Client: The target is a DUF4314 domain-containing protein from Eubacteriales, and the binder is a nanobody. Residues in both are numbered straight along the chain as shown, not by an antibody scheme.
Target: MAGWKTQAEVAAIRKRYPAGSRIELDYMNEQGMPPGLKGIVKSVDDAGQLHMIWENGRSLALVPGADRFHRLPEPQAEKEAGKEAETEEIER
Starting nanobody: QVQLQESGGGLVQPGGSLRLSCAASGDLSGVQAMGWYRQAPGHQRELVAVKTSLGSTLYTESVKGRFTISRDNARKMVYLQMNSLKPEDTAVYYCNALVAVGGGSSTDTRDYWGQGTQVTVSS

Backbone model:
Amino acid sequence: MAGWKTQAEVAAIRKRYPAGSRIELDYMNEQGMPPGLKGIVKSVDDAGQLHMIWENGRSLALVPGADRFHRLPEPQAEKEAGKEAETEEIER
Amino acid sequence: QVQLQESGGGLVQPGGSLRLSCAASGDLSGVQAMGWYRQAPGHQRELVAVKTSLGSTLYTESVKGRFTISRDNARKMVYLQMNSLKPEDTAVYYCNALVAVGGGSSTDTRDYWGQGTQVTVSS
Repeated sequence: MAGWKTQAEVAAIRKRYPAGSRIELDYMNEQGMPPGLKGIVKSVDDAGQLHMIWENGRSLALVPGADRFHRLPEPQAEKEAGKEAETEEIER
Repeated sequence: QVQLQESGGGLVQPGGSLRLSCAASGDLSGVQAMGWYRQAPGHQRELVAVKTSLGSTLYTESVKGRFTISRDNARKMVYLQMNSLKPEDTAVYYCNALVAVGGGSSTDTRDYWGQGTQVTVSS
């Protein structure tokens, strides 16, 4: 079998980075993709690459293991974290 | 299927404001993000702003501090408040929805687009 990611590895990536996740780039060997660039996960493909919406308009995918990046927290605390201090985000 | 209808475009002077609206209909249960893109003549469609269903936002650099995306989940509306408009903001603005696709993996998504609304900032 080739050196591709396994289905289990891809499933873990999909669980870690669902669509809508906010990402900050740490390293990509590509001109125009500086550290600190922000993006949103659009999807994770069957090879485990993250297809992205980047704030600079590029569409380059992230390759876990080759590119370095991390998830950012949501602007409003996760619903569980928010329970301690806040009611609902949206007024009814 | 998701249907998107934009409104609120028009002609405005530099420094002015407009509020774009996008009405969403159809099966919205899988929507992961909604946003705005724009396309000027001779240019590729570019991101303006996106807001995820969890509330995260992303703006293209040229609009940060001037534009604000918001959602009204009860009315199934997404808005783009555009302040301090510049001639460079002249474009057709498209509403977009990023929707989970049930037939593939749980992270596959599909884009849906509105028909666009023209914004013209004349000097």
How does this starting design sit on the target?

Consultant: Bear in mind that every structure and every verdict on binding here is computed, not measured at the bench. In the model, CDR2 lies at the center. Its L58 nestles against target residues K38, G39, I40, I53 and E55, while T52 touches G20 and I40, L54 meets E74, and S56 hydrogen-bonds to E74. From the framework, L47 leans on I53, T60 hydrogen-bonds to the backbone of E55, and K64 forms a salt bridge with E55. In CDR1, Q32 rests on A19. CDR3 covers the other side: L98 lies along K42, D111 pairs with K42 in a salt bridge, T109 hydrogen-bonds to the backbone of K42, S105 bonds to R14, and T107 touches R14 and bonds to the backbone of V44. This design is the first baseline.

Client: Start in CDR2. True or false: L58F strengthens binding to the target.

Consultant: False; binding is predicted to get weaker, so the baseline stays. L58 is the binder's most connected residue, touching K38, G39, I40, I53 and E55. With phenylalanine there, the model finds no placement it can trust. The likely reason is size: an aromatic ring is bulkier than leucine and may not fit the same space.

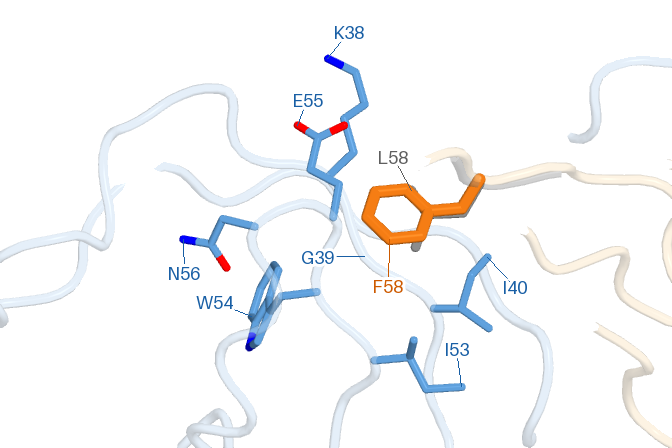
L58F laid onto the baseline's pose, with the old side chain gray, the new one orange and target residues K38, G39, I40, I53, W54, E55 and N56 blue. These views use one predicted model apiece and draw its polar contacts as dashes; the discussion ignores those that don't recur across predictions.

Client: Next door in CDR2, I'd welcome your opinion on whether Y59S pushes the affinity of the binder up or down.

Consultant: Neither direction, by the prediction, and the baseline is kept. Y59 only grazes the target's E55, and S59 does the same, although the pose shifts somewhat. Trading a large aromatic residue for a small polar one probably matters little here because so little contact is at stake.

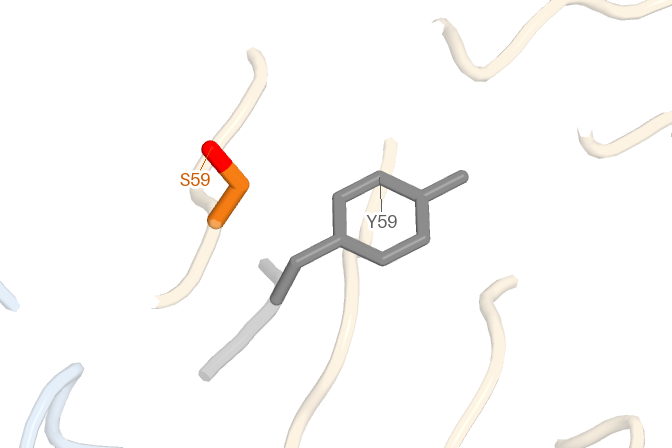
Y59S in close-up, with no target residue near enough to be drawn.

Client: Back to position 58. If L58K were made, would binding to the target suffer?

Consultant: Yes, the model expects binding to suffer, and the baseline holds. Leucine's broad contact with K38, G39, I40, I53 and E55 has no dependable replacement, since the lysine version gives no reliable pose. A charged side chain is probably a poor match for the greasy I40 and I53, even with the acidic E55 close by.

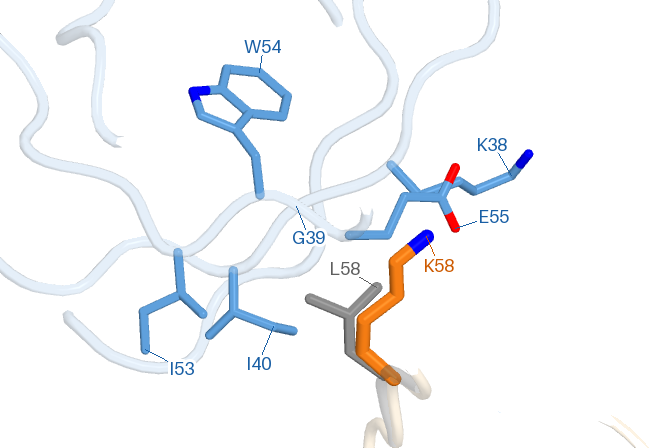
L58K laid onto the baseline's pose, with target residues K38, G39, I40, I53, W54 and E55.

Client: Over to CDR3. True or false: A100L strengthens binding to the target.

Consultant: True, binding is predicted to improve, and L100 joins the baseline. The contacts don't explain it: neither A100 nor L100 keeps a steady contact with the target. The pose does shift, so the effect may be indirect, but that is as far as the evidence goes.

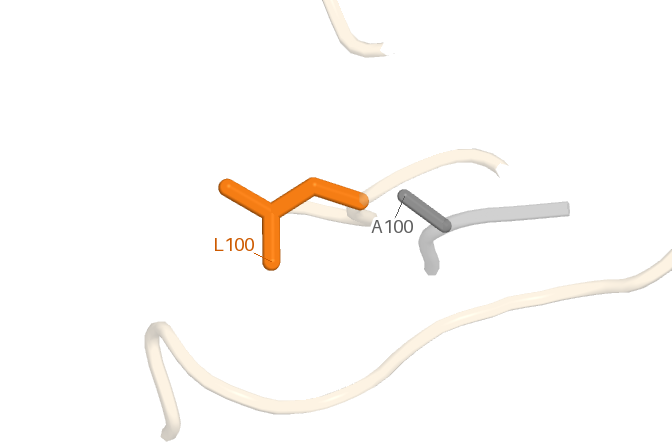
A100L in close-up, with no target residue near enough to be drawn.

Client: On that new baseline, does L58I in CDR2 push the affinity of the binder up or down, in your opinion?

Consultant: Down, the model says, so L58 stays. Leucine touches K38, G39, I40, I53 and E55; isoleucine keeps I40, I53 and E55 but loses K38 and G39 as the pose shifts. The two side chains are equally greasy and equal in size, so the different branching is the likely cause.

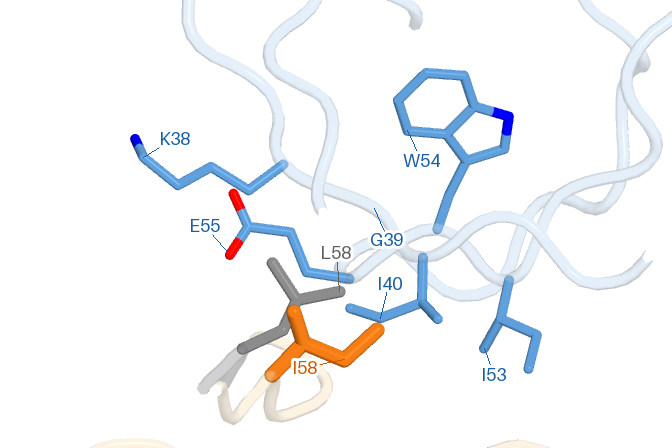
L58I in close-up, with target residues K38, G39, I40, I53, W54 and E55.

Client: Now a pair, V50A in CDR2 with T109V in CDR3. If both were made, would binding to the target suffer?

Consultant: Yes, binding is expected to suffer, and neither edit is carried forward. V50 only brushes the target's I40, whereas T109 hydrogen-bonds to the backbone of K42. The double variant has no pose worth trusting. Valine's side chain can't make a hydrogen bond, which may contribute, but this round can't divide the blame between the two edits.

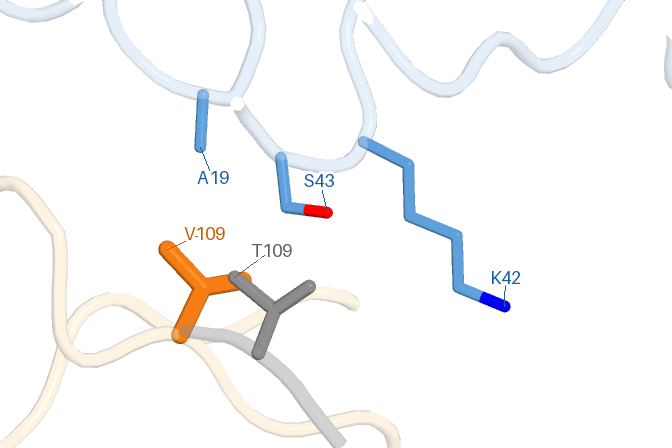
T109V, one of the two edits in this round, with target residues A19, K42 and S43.

Client: Another pair, both in CDR2. True or false: T52W with T57V strengthens binding to the target.

Consultant: False; binding is predicted to get much weaker, and the baseline stands. T52 sits against G20 and I40, while T57 hardly reaches R22. No convincing pose emerges for the pair. Tryptophan is far larger than threonine, so crowding at position 52 is a reasonable suspicion, though the round doesn't separate it from T57V.

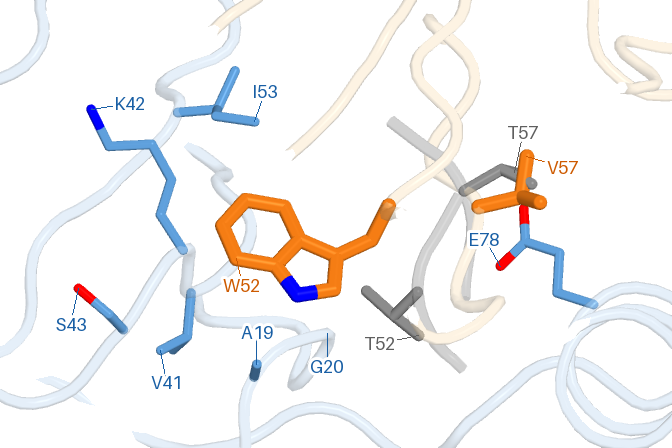
T52W and T57V in close-up, with target residues A19, G20, V41, K42, S43, I53 and E78.

Client: At the same position, I'd like your view on T52S alone. Does it push affinity up or down?

Consultant: Neither way, it seems from the prediction, so T52 remains. The threonine touches G20 and I40. The serine hydrogen-bonds to the backbone of G20 and still touches that residue, but loses I40 as the pose shifts. The gained bond and the lost greasy contact perhaps cancel out.

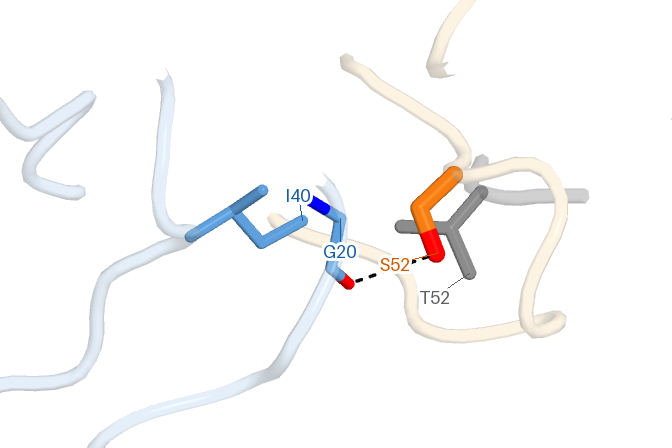
T52S in close-up, with target residues G20 and I40.

Client: Staying in CDR2, if S56M were made, would binding to the target suffer?

Consultant: Yes, the computed binding suffers, and S56 is retained. S56 hydrogen-bonds to the target's E74, and the methionine variant yields no pose to rely on. Methionine is both longer and greasier than serine, so it is probably a poor stand-in for a small polar residue beside an acid.

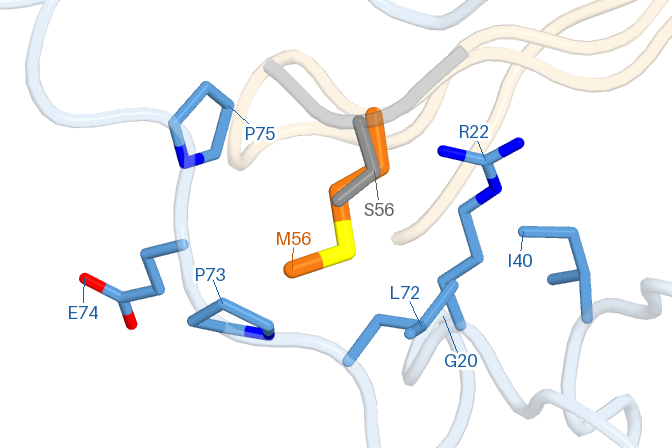
S56M in close-up, with target residues G20, R22, I40, L72, P73, E74 and P75.

Client: Toward the end of CDR3, true or false: D111W strengthens binding to the target.

Consultant: False; binding is predicted to get weaker, and the baseline is unchanged. D111 forms a salt bridge with the target's K42. Tryptophan carries no charge, so it can't keep that pairing, which probably accounts for some of the loss. Where W111 would sit is unclear, as its modelled pose is not dependable.

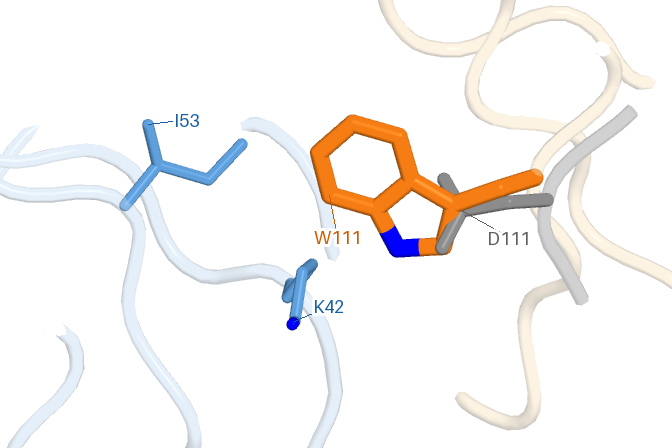
D111W in close-up, with target residues K42 and I53.

Client: Two CDR2 edits together, V50R and G55L. Do they push the affinity of the binder up or down, in your opinion?

Consultant: Down, and by a large margin in the prediction, so both are left out. Neither original residue does much: V50 brushes I40, and G55 comes just within reach of P75 and K79. Both replacements are much bulkier, and the model can't place them with confidence. Extra bulk is a plausible problem, but which edit does the harm is unresolved.

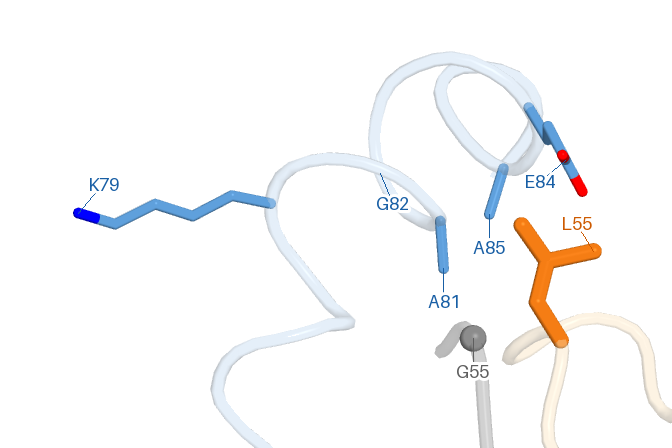
G55L, one of the two edits in this round, with target residues K79, A81, G82, E84 and A85.

Client: Position 58 again. If L58V were made, would binding to the target suffer?

Consultant: Yes, binding is predicted to suffer badly, and the baseline keeps L58. Leucine's contacts with K38, G39, I40, I53 and E55 give way to a variant with no trustworthy pose. Valine is greasy but smaller, so it probably fills this site less well.

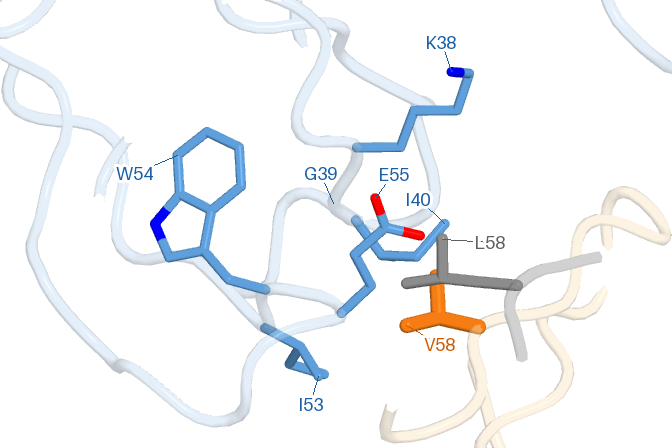
L58V in close-up, with target residues K38, G39, I40, I53, W54 and E55.

Client: In CDR1, true or false: Q32V strengthens binding to the target.

Consultant: True, binding is predicted to improve, and V32 enters the baseline alongside L100. The contact partner is the same before and after: both residues rest on the target's A19. What changes is the chemistry, as a greasy valine likely suits the small, nonpolar alanine better than a polar glutamine does.

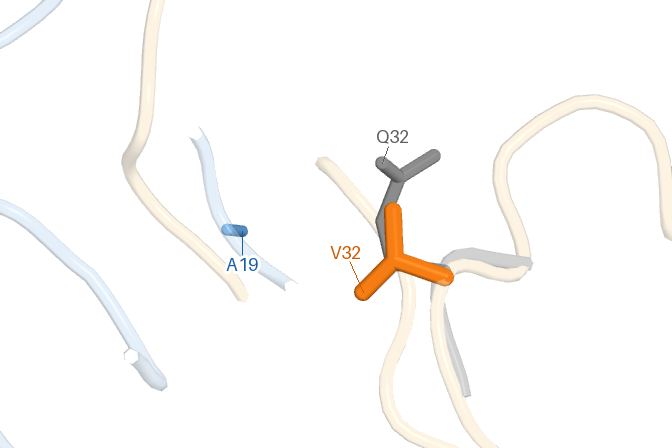
Q32V in close-up, with target residue A19.

Client: With that baseline, I'd welcome your opinion on L98K in CDR3. Affinity up or down?

Consultant: Down, and steeply, according to the model; L98 stays. The leucine lies along the target's K42. Lysine would bring a second positive charge to the same spot, and the two probably repel each other. No confident placement of K98 comes out of the modelling.

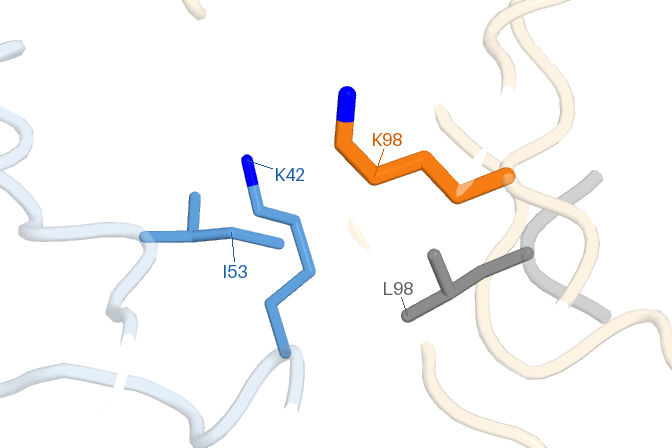
L98K in close-up, with target residues K42 and I53.

Client: Also in CDR3, if T109R were made, would binding to the target suffer?

Consultant: Yes, the predicted loss is large, and the baseline holds. T109 is a small residue that hydrogen-bonds to the backbone of K42. Arginine is long and positively charged, so both its size and its charge are likely handicaps beside that lysine. The variant has no settled pose.

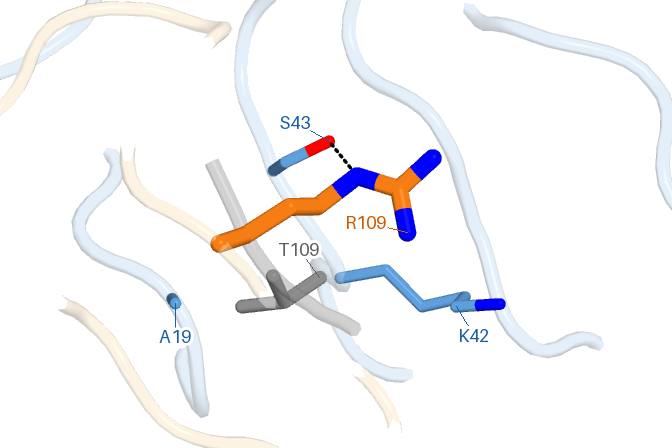
T109R in close-up, with target residues A19, K42 and S43.

Client: Position 98 once more. True or false: L98F strengthens binding to the target.

Consultant: False; binding is predicted to be essentially unchanged, and L98 is kept. Phenylalanine still lies against K42, as leucine does, so one greasy residue replaces another. Around it the pose shifts. T52 gains a hydrogen bond to the backbone of G20, and L54 gains G20 and S21. In exchange, S56 loses its bond to E74, T109 its bond to the backbone of K42, and D111 its salt bridge with K42. Gains and losses appear to balance.

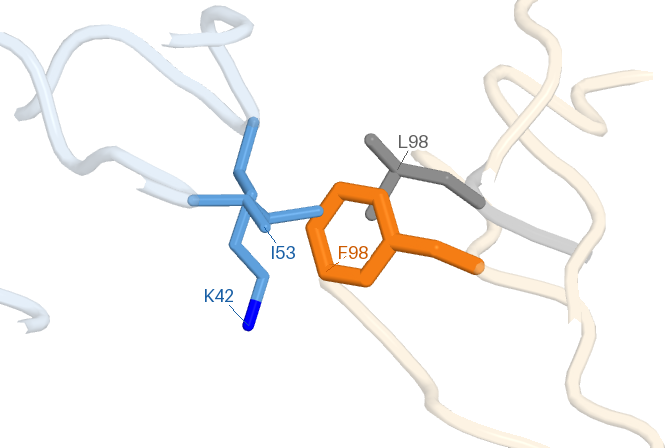
L98F in close-up, with target residues K42 and I53.

Client: T52S returns, this time on a baseline that includes V32. Does it push affinity up or down?

Consultant: Up, by the prediction, and S52 is carried forward. The serine hydrogen-bonds to the backbone of G20 and touches both G20 and I40, whereas in the earlier round it loses I40. Keeping that contact may be what tips the balance. L54 also gains G20 and S21, while L47 loses I53, S56 its bond to E74, and T109 its bond to the backbone of K42.

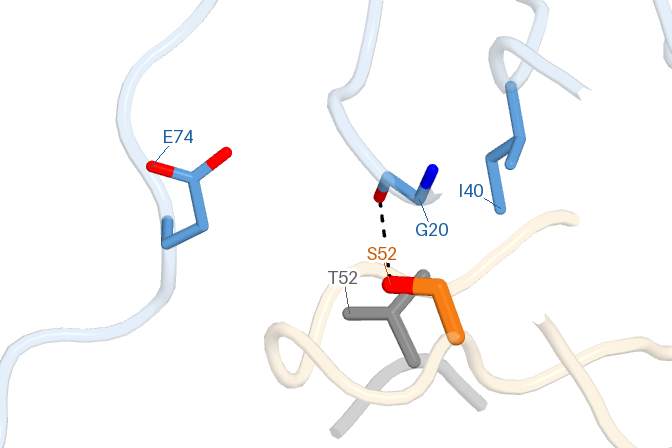
T52S on the newer baseline, with target residues G20, I40 and E74.

Client: From that serine, if S52Y were made, would binding to the target suffer?

Consultant: Yes, severely, in the model's estimate, so S52 stays. Serine's bond to the backbone of G20 and its contacts with G20 and I40 are replaced by nothing the model can place reliably. Tyrosine has a hydroxyl too, so the likelier obstacle is its bulky ring.

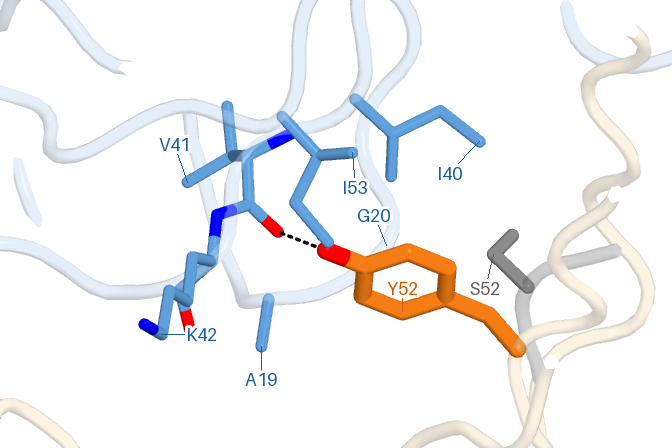
S52Y in close-up, with target residues A19, G20, I40, V41, K42 and I53.

Client: A CDR2 pair: S56G with L58I. True or false: together they strengthen binding to the target.

Consultant: True, binding is predicted to improve, and both edits enter the baseline. S56 touches R22 in the current pose, and G56 only skims R22, I40 and P75. I58 now keeps all of leucine's partners: K38, G39, I40, I53 and E55. L54 loses S21. In the earlier round, L58I alone drops K38 and G39 and is predicted to weaken binding. The smaller glycine may give isoleucine room, but the baseline also differs, so the credit can't be divided.

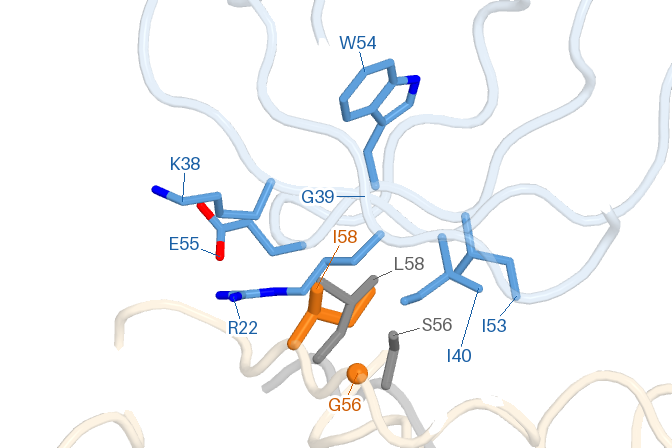
S56G and L58I in close-up, with target residues R22, K38, G39, I40, I53, W54 and E55.

Client: Which design is the overall best, then?

Consultant: This latest one, carrying Q32V, T52S, S56G, L58I and A100L. It is predicted to bind far better than the starting design, and its modelled interface is confident.
Final nanobody: QVQLQESGGGLVQPGGSLRLSCAASGDLSGVVAMGWYRQAPGHQRELVAVKSSLGGTIYTESVKGRFTISRDNARKMVYLQMNSLKPEDTAVYYCNALVLVGGGSSTDTRDYWGQGTQVTVSS

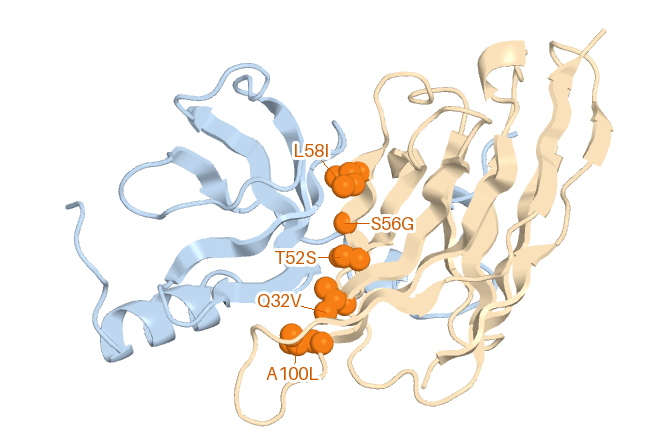
The whole final complex, with the target pale blue, the nanobody pale orange and the side chains that differ from the start shown as orange spheres.

Client: What does this target want from a binder?

Consultant: The predictions favor a greasy, well-fitted CDR2 center. Position 58 carries the most contact, with K38, G39, I40, I53 and E55, and wants leucine, or isoleucine in the company of the final design's other changes. Phenylalanine, lysine and valine all fare worse there.

Position 52 wants a small hydroxyl residue against G20 and I40. Serine ranges from neutral to helpful depending on the background, while tyrosine is very costly, and tryptophan fails in a pair. Position 56 appears to prefer something small: methionine hurts, and glycine appears in a winning pair.

Near K42, position 98 wants a greasy side chain, leucine or phenylalanine, and not lysine. At 109, keep threonine and avoid arginine; valine is tested only alongside another edit. Threonine's bond to K42 is already gone when T52S improves the prediction, so that bond doesn't look essential. At 111, aspartate is favored over tryptophan, though its salt bridge with K42 isn't among the final design's contacts either.

At 32, valine suits A19 better than glutamine. Leucine at 100 helps for reasons the contacts don't show, and 59 tolerates serine. Positions 50, 55 and 57 change only in pairs, so their own preferences remain open.

The final model also has salt bridges from the binder's K64 to E55 and K51 to E80, and hydrogen bonds from S106 to R14 and the backbone of V44. None of these binder residues is varied, so keeping them is the cautious choice. Above all, avoid bulk at 52 and added positive charge beside K42.